The target is the molybdopterin synthase sulfur carrier subunit from Hyphomicrobiales.

Target sequence: MKIIFFAKIREIIGKEEENIAFPENVRTVNDMLSFLKEYNKIYYNVFENYDFLIACDEELVDMDYNISKTKEIAIFPPVTGG

Starting antibody Fv, numbered sequentially along its heavy (H:) and light (L:) chains, with target residues left unprefixed: VH: QVQLVESGGGLVQPGGSLRLSCAASGFTISDYLMSWVRQAPGKGLEWVSAISGGDGDTYYADSVKGRFTISRDNSKNTLYLQMNSLRAEDTAVYYCARGTADPYYAYTMAVWGQGTLVTVSS VL: QSALTQPASVSGSPGQSITISCTGTSSKGGGLLAPSWYQQHPGKAPKLMIYGSSKRASGVSNRFSGSKSGNTASLTISGLQAGDEADYYCSSFDLRIMGTVFGTGTKVEIK

Structure prediction before any mutation:
Amino acid sequence: MKIIFFAKIREIIGKEEENIAFPENVRTVNDMLSFLKEYNKIYYNVFENYDFLIACDEELVDMDYNISKTKEIAIFPPVTGG
Amino acid sequence: QVQLVESGGGLVQPGGSLRLSCAASGFTISDYLMSWVRQAPGKGLEWVSAISGGDGDTYYADSVKGRFTISRDNSKNTLYLQMNSLRAEDTAVYYCARGTADPYYAYTMAVWGQGTLVTVSS
Amino acid sequence: QSALTQPASVSGSPGQSITISCTGTSSKGGGLLAPSWYQQHPGKAPKLMIYGSSKRASGVSNRFSGSKSGNTASLTISGLQAGDEADYYCSSFDLRIMGTVFGTGTKVEIK
Repeated sequence: MKIIFFAKIREIIGKEEENIAFPENVRTVNDMLSFLKEYNKIYYNVFENYDFLIACDEELVDMDYNISKTKEIAIFPPVTGG
Repeated sequence: QVQLVESGGGLVQPGGSLRLSCAASGFTISDYLMSWVRQAPGKGLEWVSAISGGDGDTYYADSVKGRFTISRDNSKNTLYLQMNSLRAEDTAVYYCARGTADPYYAYTMAVWGQGTLVTVSS
Repeated sequence: QSALTQPASVSGSPGQSITISCTGTSSKGGGLLAPSWYQQHPGKAPKLMIYGSSKRASGVSNRFSGSKSGNTASLTISGLQAGDEADYYCSSFDLRIMGTVFGTGTKVEIK
């Protein structure tokens, strides 16, 4: 699985992309985020403290989206204010 | 009721400066991504710049970086484009546009102004 | 290359269906993320028709439909009418610049 970071998310993480082989029990976007939070302290900080959106294979997805067939994931900040 | 009205276009010499305004009504400008899009005579649409809702983060096309500055005045509900070091290729109708309320599609331009013409010629 | 590729023109007869294609560039944020479609009549501002690949904007006829397959988006106009004669632009979000990229535009002609 290739994960690509953009804009402020890229700047905070300090790299453009990550390649990770997820265990079989990582099936959804939410599972992936939980796995990444345990994988690296920087990922924990980003996903706990910053807003972000997820695209899987160029499709915007929610947290329940199944990633078992996904090849590329983009993580980037939202452009709307709150 | 929602409306965008551009102004400030005109004739300017190369190297000159011009400030465009976009007055918004019927919504709060800081709740949306606001964009400038231009169209040279007889040509297609070209995205120029955007300012995010809330924090006001700014983004620019490479063709205008360092020369153009997007800003807004929330008290006047108005978007601006400061254009410096103008070139002949900047000649276009300039539109302002508002994004959607959906955070997944915030950069989709749901509302457009009528445009204001900028001509850069000696 | 920043512009999305569209055919220069597409023509059809009244009542016919036509399809306009829009092709993104390479992957890595330069592909088609949530493509949108805009209609522009001469001398007028663009109007949003389709967003999020297939969602119709408010007040847009169900004769307009959008789809995406791989790196190609499509706008289909069914029941072609004289009022559909206009320029059509696709767009997508480009994550590399955190900005919008428009297609080259397609003129729809009624014959």

All structures and outcomes here come from computed predictions of the interface, not from measurements.

## Variant 1: H:Tyr105 and L:Leu95

H:Tyr105→Phe removes the hydroxyl from a CDR-H3 ring that rests on Leu60. L:Leu95→Phe enlarges a CDR-L3 side chain lying against Phe6 and Phe76. The variant's predicted affinity is far lower than that of the starting design, our current lead. It cannot be placed reliably on the target. A rigid ring may fit poorly where leucine meets the target's phenylalanines, though the lost hydroxyl could also matter.

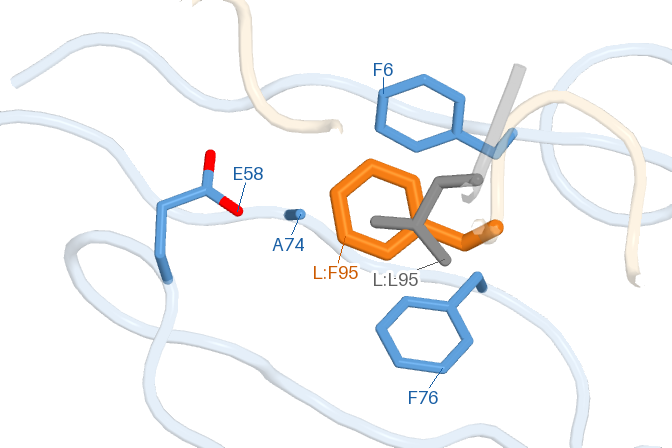
L:Leu95→Phe near Phe6, Glu58, Ala74 and Phe76, with the old side chain gray, the new one orange and target residues blue. Dashes in these pictures mark polar contacts in a single prediction; the description keeps to bonds found in a majority of the models.

## Variant 2: H:Ser52 and L:Leu95

H:Ser52→Glu changes a CDR-H2 residue that sits against Val79, while L:Leu95→Phe again alters the contact with Phe6 and Phe76. The binder is predicted to underperform the current lead badly. No dependable complex emerges. The shared phenylalanine is a suspect, but a carboxylate beside a nonpolar valine could be costly too.

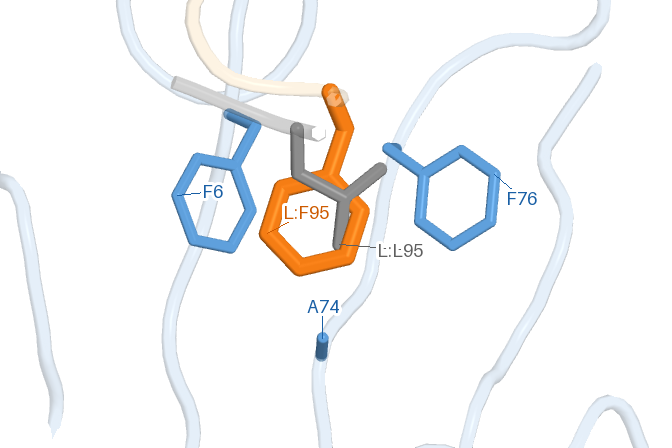
L:Leu95→Phe beside Phe6, Ala74 and Phe76.

## Variant 3: H:Gly54 and L:Met98

H:Gly54→Ala adds a methyl where CDR-H2 grazes Gly81, and L:Met98→Arg replaces a side chain nestled against Ala7 and Pro77. Together they make for a much worse binder in the model. The docking is uncertain, but arginine would bring a positive charge to a nonpolar contact close to Lys8.

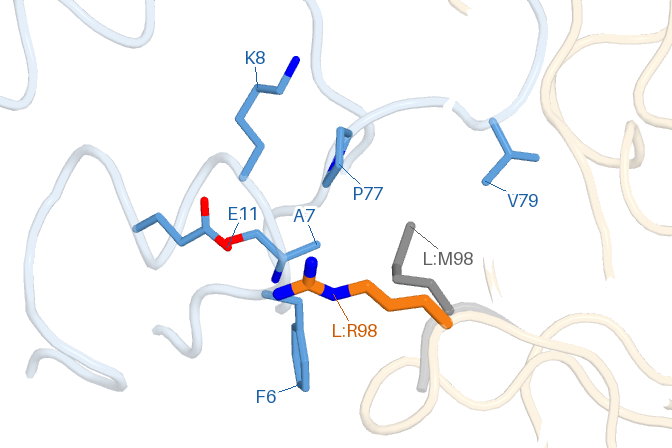
L:Met98→Arg overlaid on the earlier design's pose, near Phe6, Ala7, Lys8 and Pro77.

## Variant 4: H:Tyr104 and L:Leu95

H:Tyr104→Glu removes a ring that covers Leu53, Leu60 and Val61, and with it a hydrogen bond to the Val61 backbone. L:Leu95→Ser shortens the side chain facing Phe6 and Phe76. The binder is now expected to bind far less readily. Its position is unresolved, plausibly because both hydrophobic patches lose their nonpolar partners.

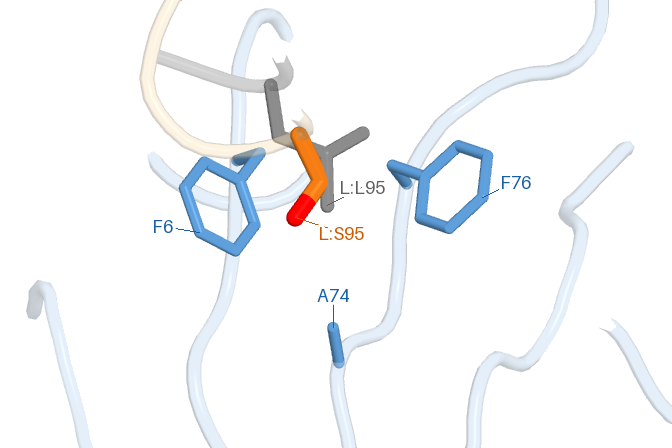
L:Leu95→Ser with Phe6, Ala74 and Phe76.

## Variant 5: L:Gly31 and L:Phe93

L:Gly31→Glu and L:Phe93→Arg put charges at positions that only brush Glu58 and Val79, respectively. The change sharply hurts predicted binding. Without a trustworthy structure, I can only suggest that glutamate repels Glu58, or that arginine is a poor neighbor for valine.

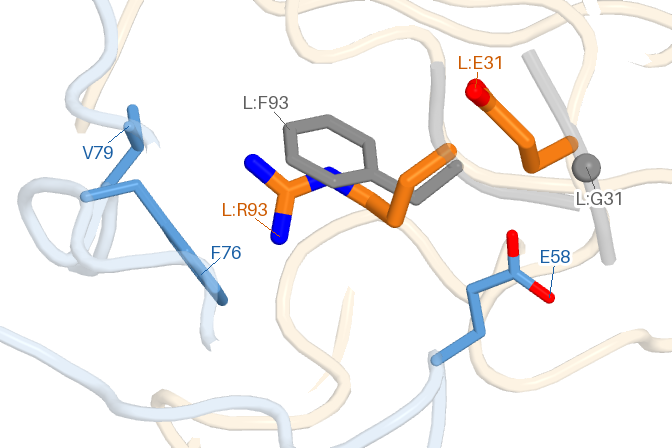
L:Gly31→Glu and L:Phe93→Arg near Glu58, Phe76 and Val79.

## Variant 6: H:Ser52 and H:Gly53

H:Ser52→Gly removes the side chain against Val79. H:Gly53→Phe adds a ring where the backbone hydrogen-bonds to that of Gly81. Affinity appears lower in the prediction. H:Phe53 reaches Thr80, but the backbone bond is gone, H:Gly52 only skims Val79 and Thr80, and H:Ala106 loses its packing against Thr80. A new salt bridge from L:Lys28 to Glu16 seemingly cannot make up for this looser hold on the target's C-terminal tail.

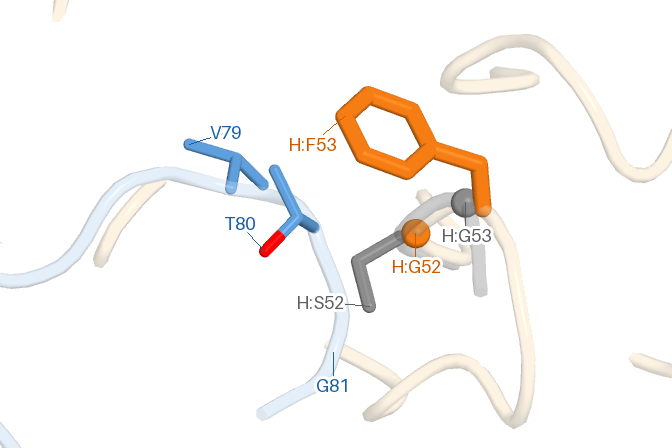
H:Gly53→Phe and H:Ser52→Gly alongside Val79, Thr80 and Gly81.

## Variant 7: H:Gly53 and L:Leu33

H:Gly53→Gln changes the backbone partner of Gly81, and L:Leu33→Phe enlarges the CDR-L1 residue lying across Glu58, Glu59 and Leu60. In the model, this binder falls far short of the current lead. It finds no well-defined placement. Both edits add bulk at close contacts, so crowding at either is plausible.

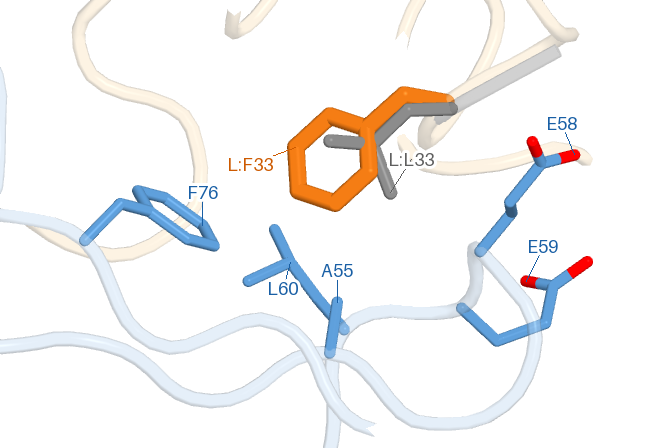
L:Leu33→Phe among Ala55, Glu58, Glu59, Leu60 and Phe76.

## Variant 8: H:Gly53 and H:Tyr104

H:Gly53→His puts a ring next to Gly81. H:Tyr104→Phe keeps the ring over Leu53, Leu60 and Val61 but drops its hydroxyl. The pair makes for a worse predicted binder. H:His53 contacts Thr80 and Gly81 and hydrogen-bonds to the Gly81 backbone, while L:Phe93 replaces H:Ser52 in packing against Val79. H:Phe104 retains only Leu60, and the bond to Val61 disappears. A displaced tail or the reduced CDR-H3 contact could be responsible.

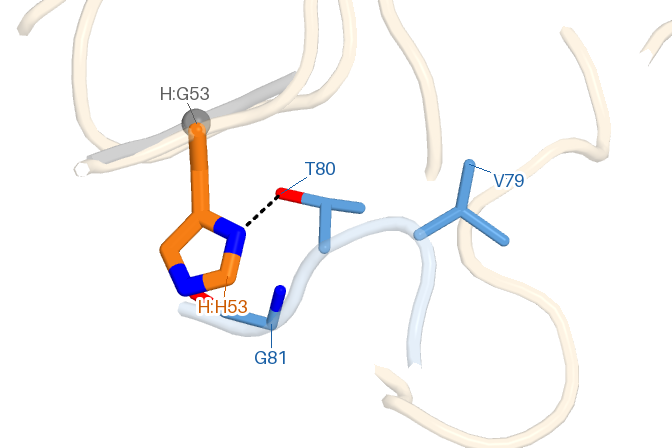
H:Gly53→His with Val79, Thr80 and Gly81.

## Variant 9: L:Lys28 and L:Met98

L:Lys28→Tyr replaces a lysine leaning on Ile4, and L:Met98→Glu puts an acid at the contact with Ala7 and Pro77. The binder is expected to bind less readily. Its modelled position is unreliable. As with arginine earlier, a charge may be a poor substitute for methionine, although the tyrosine could contribute.

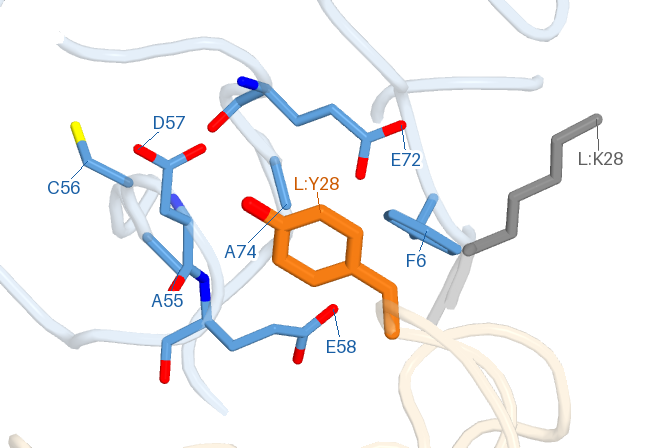
L:Lys28→Tyr superimposed on the earlier design's pose, near Phe6, Asp57, Glu58 and Glu72.

## Variant 10: H:Asp57 and L:Leu95

H:Asp57→Asn neutralizes a residue just within reach of Lys8, and L:Leu95→Ala trims the side chain against Phe6 and Phe76. The change does considerable harm to computed binding. No convincing arrangement results. Alanine is probably too short to cover the two rings, and asparagine gives up any charge attraction to Lys8.

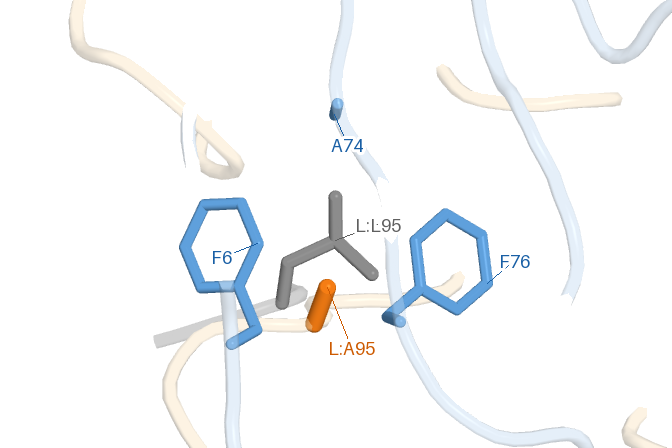
L:Leu95→Ala facing Phe6, Ala74 and Phe76.

## Variant 11: L:Leu33 and L:Leu95

L:Leu33→Asn makes the contact with Glu58, Glu59 and Leu60 polar, while L:Leu95→Tyr sets a phenol against Phe6 and Phe76. Predicted affinity is much lower than the current lead's. The docking is again indeterminate. Larger and smaller replacements for L:Leu95 have now fared poorly, which suggests a need for leucine's shape, though each came with another edit.

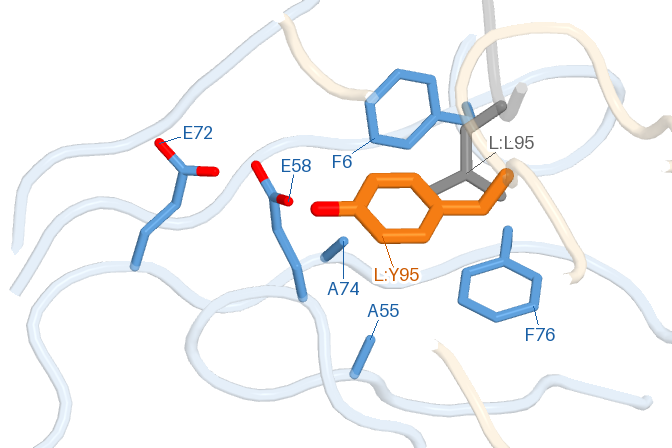
L:Leu95→Tyr near Phe6, Glu58, Glu72, Ala74 and Phe76.

## Variant 12: H:Tyr104 and L:Leu33

H:Tyr104→Phe returns at the Leu53, Leu60 and Val61 patch, with L:Leu33→Met opposite Glu58, Glu59 and Leu60. The binder is predicted to perform about like the current lead, which stays in place. H:Phe104 lies against Leu60, Val61 and Asp62, and L:Met33 makes only glancing contact with Ala55, Glu58 and Phe76. H:Asp55 gains a salt bridge to Lys8, perhaps offsetting the losses. The tyrosine hydroxyl looks dispensable here, which points toward the histidine as the liability in variant 8.

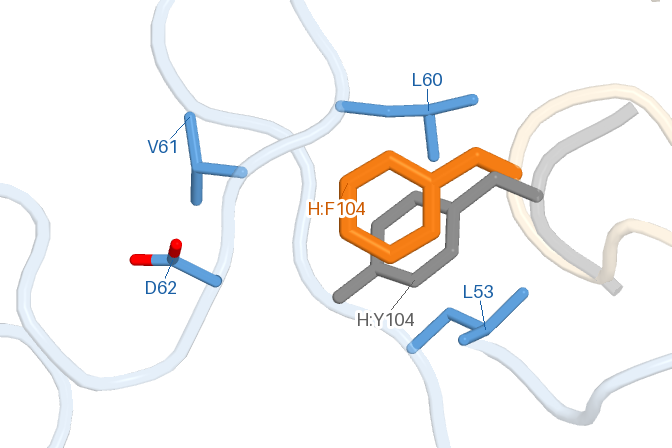
H:Tyr104→Phe against Leu53, Leu60, Val61 and Asp62.

## Variant 13: H:Gly54 and H:Thr108

H:Gly54→Ser adds a small polar side chain where the loop grazes Gly81. H:Thr108→Ser alters a CDR-H3 residue with no persistent target contact. These edits make for a better binder in the prediction, and the variant becomes the current lead. H:Ser54 lightly touches Thr80 and Gly81, and H:Ser108 stays off the target. H:Asp57 gains a salt bridge to Lys8, while H:Ala106 loosens from Thr80. A small shift in CDR-H2 may favor that charge pair, but neither edit can be credited separately.

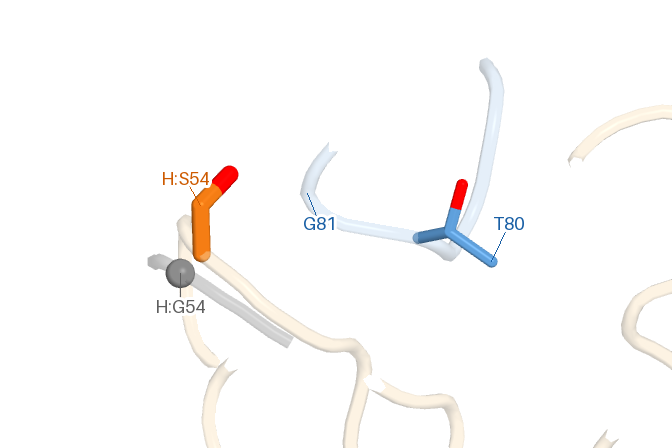
H:Gly54→Ser next to Thr80 and Gly81.

## Variant 14: H:Ser54 and L:Leu95

H:Ser54→Asp charges the new serine's position by Thr80 and Gly81, and L:Leu95→Ser again shrinks the partner of Phe6 and Phe76. The model has the binder engaging the target far less readily. No credible complex forms. Losing the leucine is the likelier cause given its history, though aspartate near the target's terminal carboxylate may also be unfavorable.

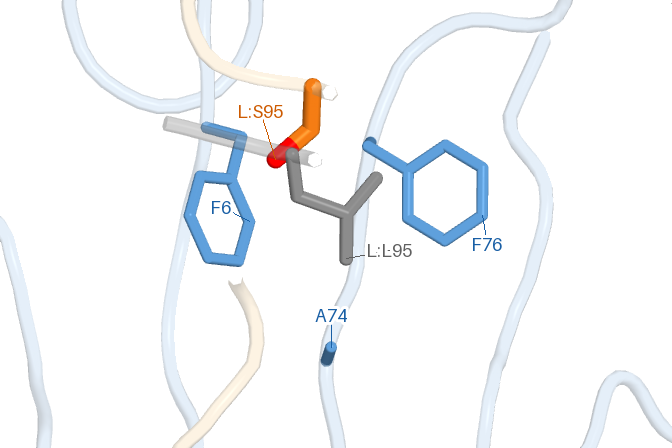
L:Leu95→Ser opposite Phe6, Ala74 and Phe76.

## Variant 15: H:Pro103 and H:Met109

H:Pro103→Ile replaces a CDR-H3 proline in slight contact with Leu53 and Thr80. H:Met109→Leu changes a residue with no lasting hold on the target. The change helps predicted binding, and both edits pass into the current lead. H:Ile103 settles against Leu53 and Pro78, and H:Ala106 regains Thr80. The branched side chain probably buries more nonpolar surface, although H:Leu109, still off the target, might help by shaping the loop.

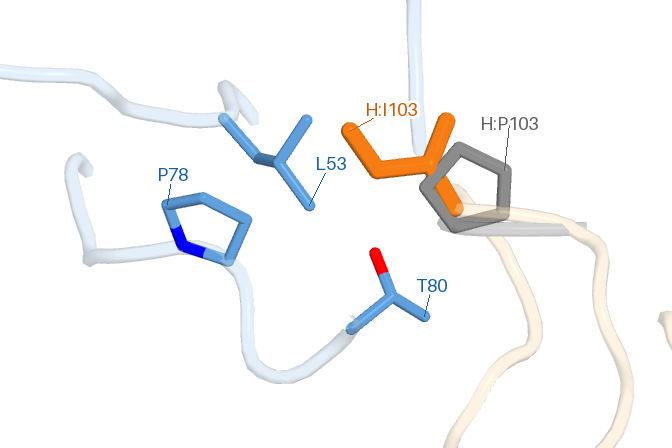
H:Pro103→Ile with Leu53, Pro78 and Thr80.

## Variant 16: L:Phe93 and L:Thr100

L:Phe93→Leu shrinks a side chain that now rests on Phe76, and L:Thr100→Ile changes a CDR-L3 residue with no consistent target contact. Affinity appears higher in the model, so this becomes the current lead. L:Leu93 only brushes Phe76, L:Ile100 remains off the target, and H:Ala106 eases away from Thr80. L:Met98, however, now reaches Phe76. Repacking within CDR-L3 may be the benefit, but the contacts do not clearly explain it.

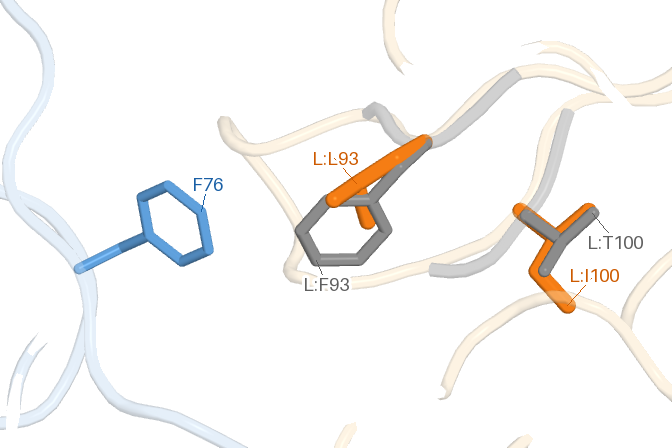
L:Phe93→Leu and L:Thr100→Ile, shown with Phe76.

## Variant 17: H:Asp55 and H:Ala106

H:Asp55→Glu lengthens an acid that forms a salt bridge with Lys8 in the current lead. H:Ala106→Asn enlarges a residue skimming Val79 and Thr80. The binder is predicted to trail the current lead by a wide margin. H:Glu55 loses Lys8. H:Asn106 presses against Val79 and Thr80, but the backbone hydrogen bond between H:Asp31 and Gly81 disappears. The asparagine may push the tail out of position, compounding the lost charge pair.

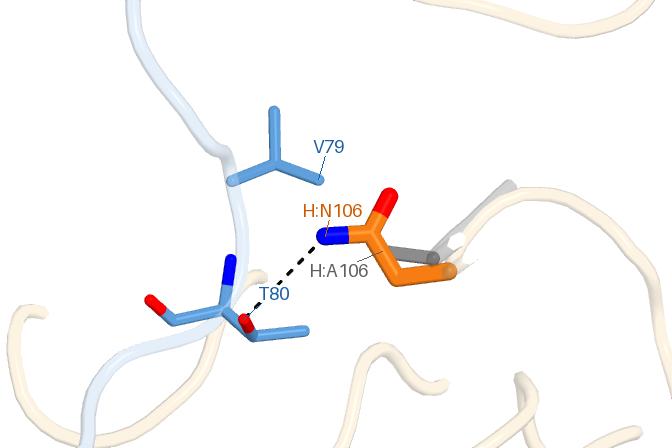
H:Ala106→Asn beside Val79 and Thr80.

## Variant 18: H:Ala106 and L:Lys28

H:Ala106→Asn, by Val79 and Thr80, is paired with L:Lys28→Arg, at a lysine now in marginal contact with Glu72. The result is a much worse predicted binder. L:Arg28 lies against Ile4 and forms a salt bridge with Glu17, but also approaches the like-charged Lys2. L:Met98 loses Phe76. H:Asn106 again meets Val79 and Thr80, and the bond from H:Asp31 to Gly81 again breaks. That repetition implicates the asparagine, though it is never tested alone.

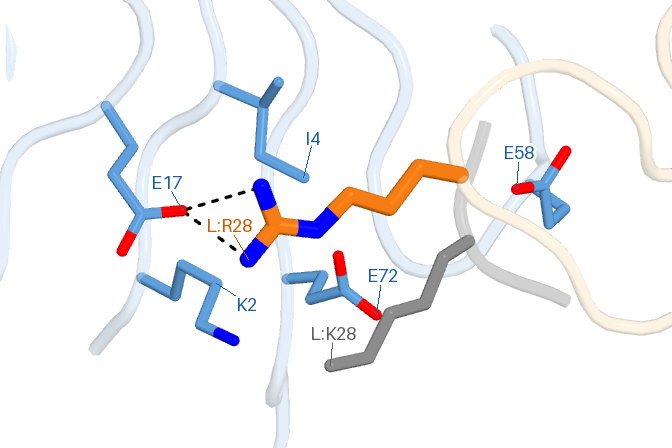
L:Lys28→Arg among Lys2, Ile4, Glu17, Glu58 and Glu72.

## What this target wants

The best design is variant 16, predicted to bind far better than the start and modelled with a confident interface. It carries H:Gly54→Ser, H:Pro103→Ile, H:Thr108→Ser, H:Met109→Leu, L:Phe93→Leu and L:Thr100→Ile.

Final sequence: VH: QVQLVESGGGLVQPGGSLRLSCAASGFTISDYLMSWVRQAPGKGLEWVSAISGSDGDTYYADSVKGRFTISRDNSKNTLYLQMNSLRAEDTAVYYCARGTADIYYAYSLAVWGQGTLVTVSS VL: QSALTQPASVSGSPGQSITISCTGTSSKGGGLLAPSWYQQHPGKAPKLMIYGSSKRASGVSNRFSGSKSGNTASLTISGLQAGDEADYYCSSLDLRIMGIVFGTGTKVEIK

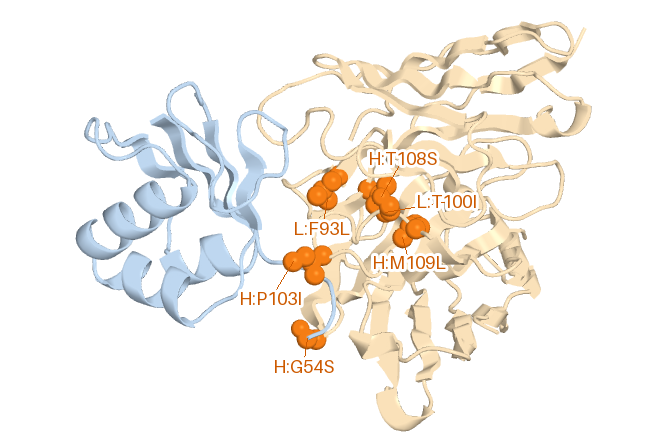
The final complex, with the target pale blue, the binder pale orange and side chains that differ from the start as orange spheres.

The predictions favor nonpolar cover for two hydrophobic patches. L:Leu95 meets Phe6 and Phe76, with L:Met98 spanning Ala7, Phe76 and Pro77. H:Tyr104 covers Leu53 and Leu60, and H:Tyr105 adds to the Leu60 contact. Phenylalanine seems tolerable at H:104, and isoleucine at H:103 accompanies a gain, though it is not a firm contact in the final model. Nearby, L:Leu33 lies along Glu58, Glu59 and Leu60, while the framework residue L:Lys68 bonds to the Glu58 backbone and pairs with Glu59.

The target's tail appears to need close backbone contact and small neighbors. H:Asp31 and H:Gly53 make backbone hydrogen bonds to Gly81 and Val79, respectively, and H:Ser54 sits against Gly81. H:Leu33, H:Ser52 and H:Tyr107 surround Val79. Lys8 is well matched by the short acids H:Asp55 and H:Asp57.

Since every edit came in a pair, the cautions for single positions are inferences. The predictions argue against replacing L:Leu95, putting charge at L:98 or on either hydrophobic patch, and adding bulk at H:Gly53 or H:Ala106, where extra side-chain contact seems to disturb the hold on the tail.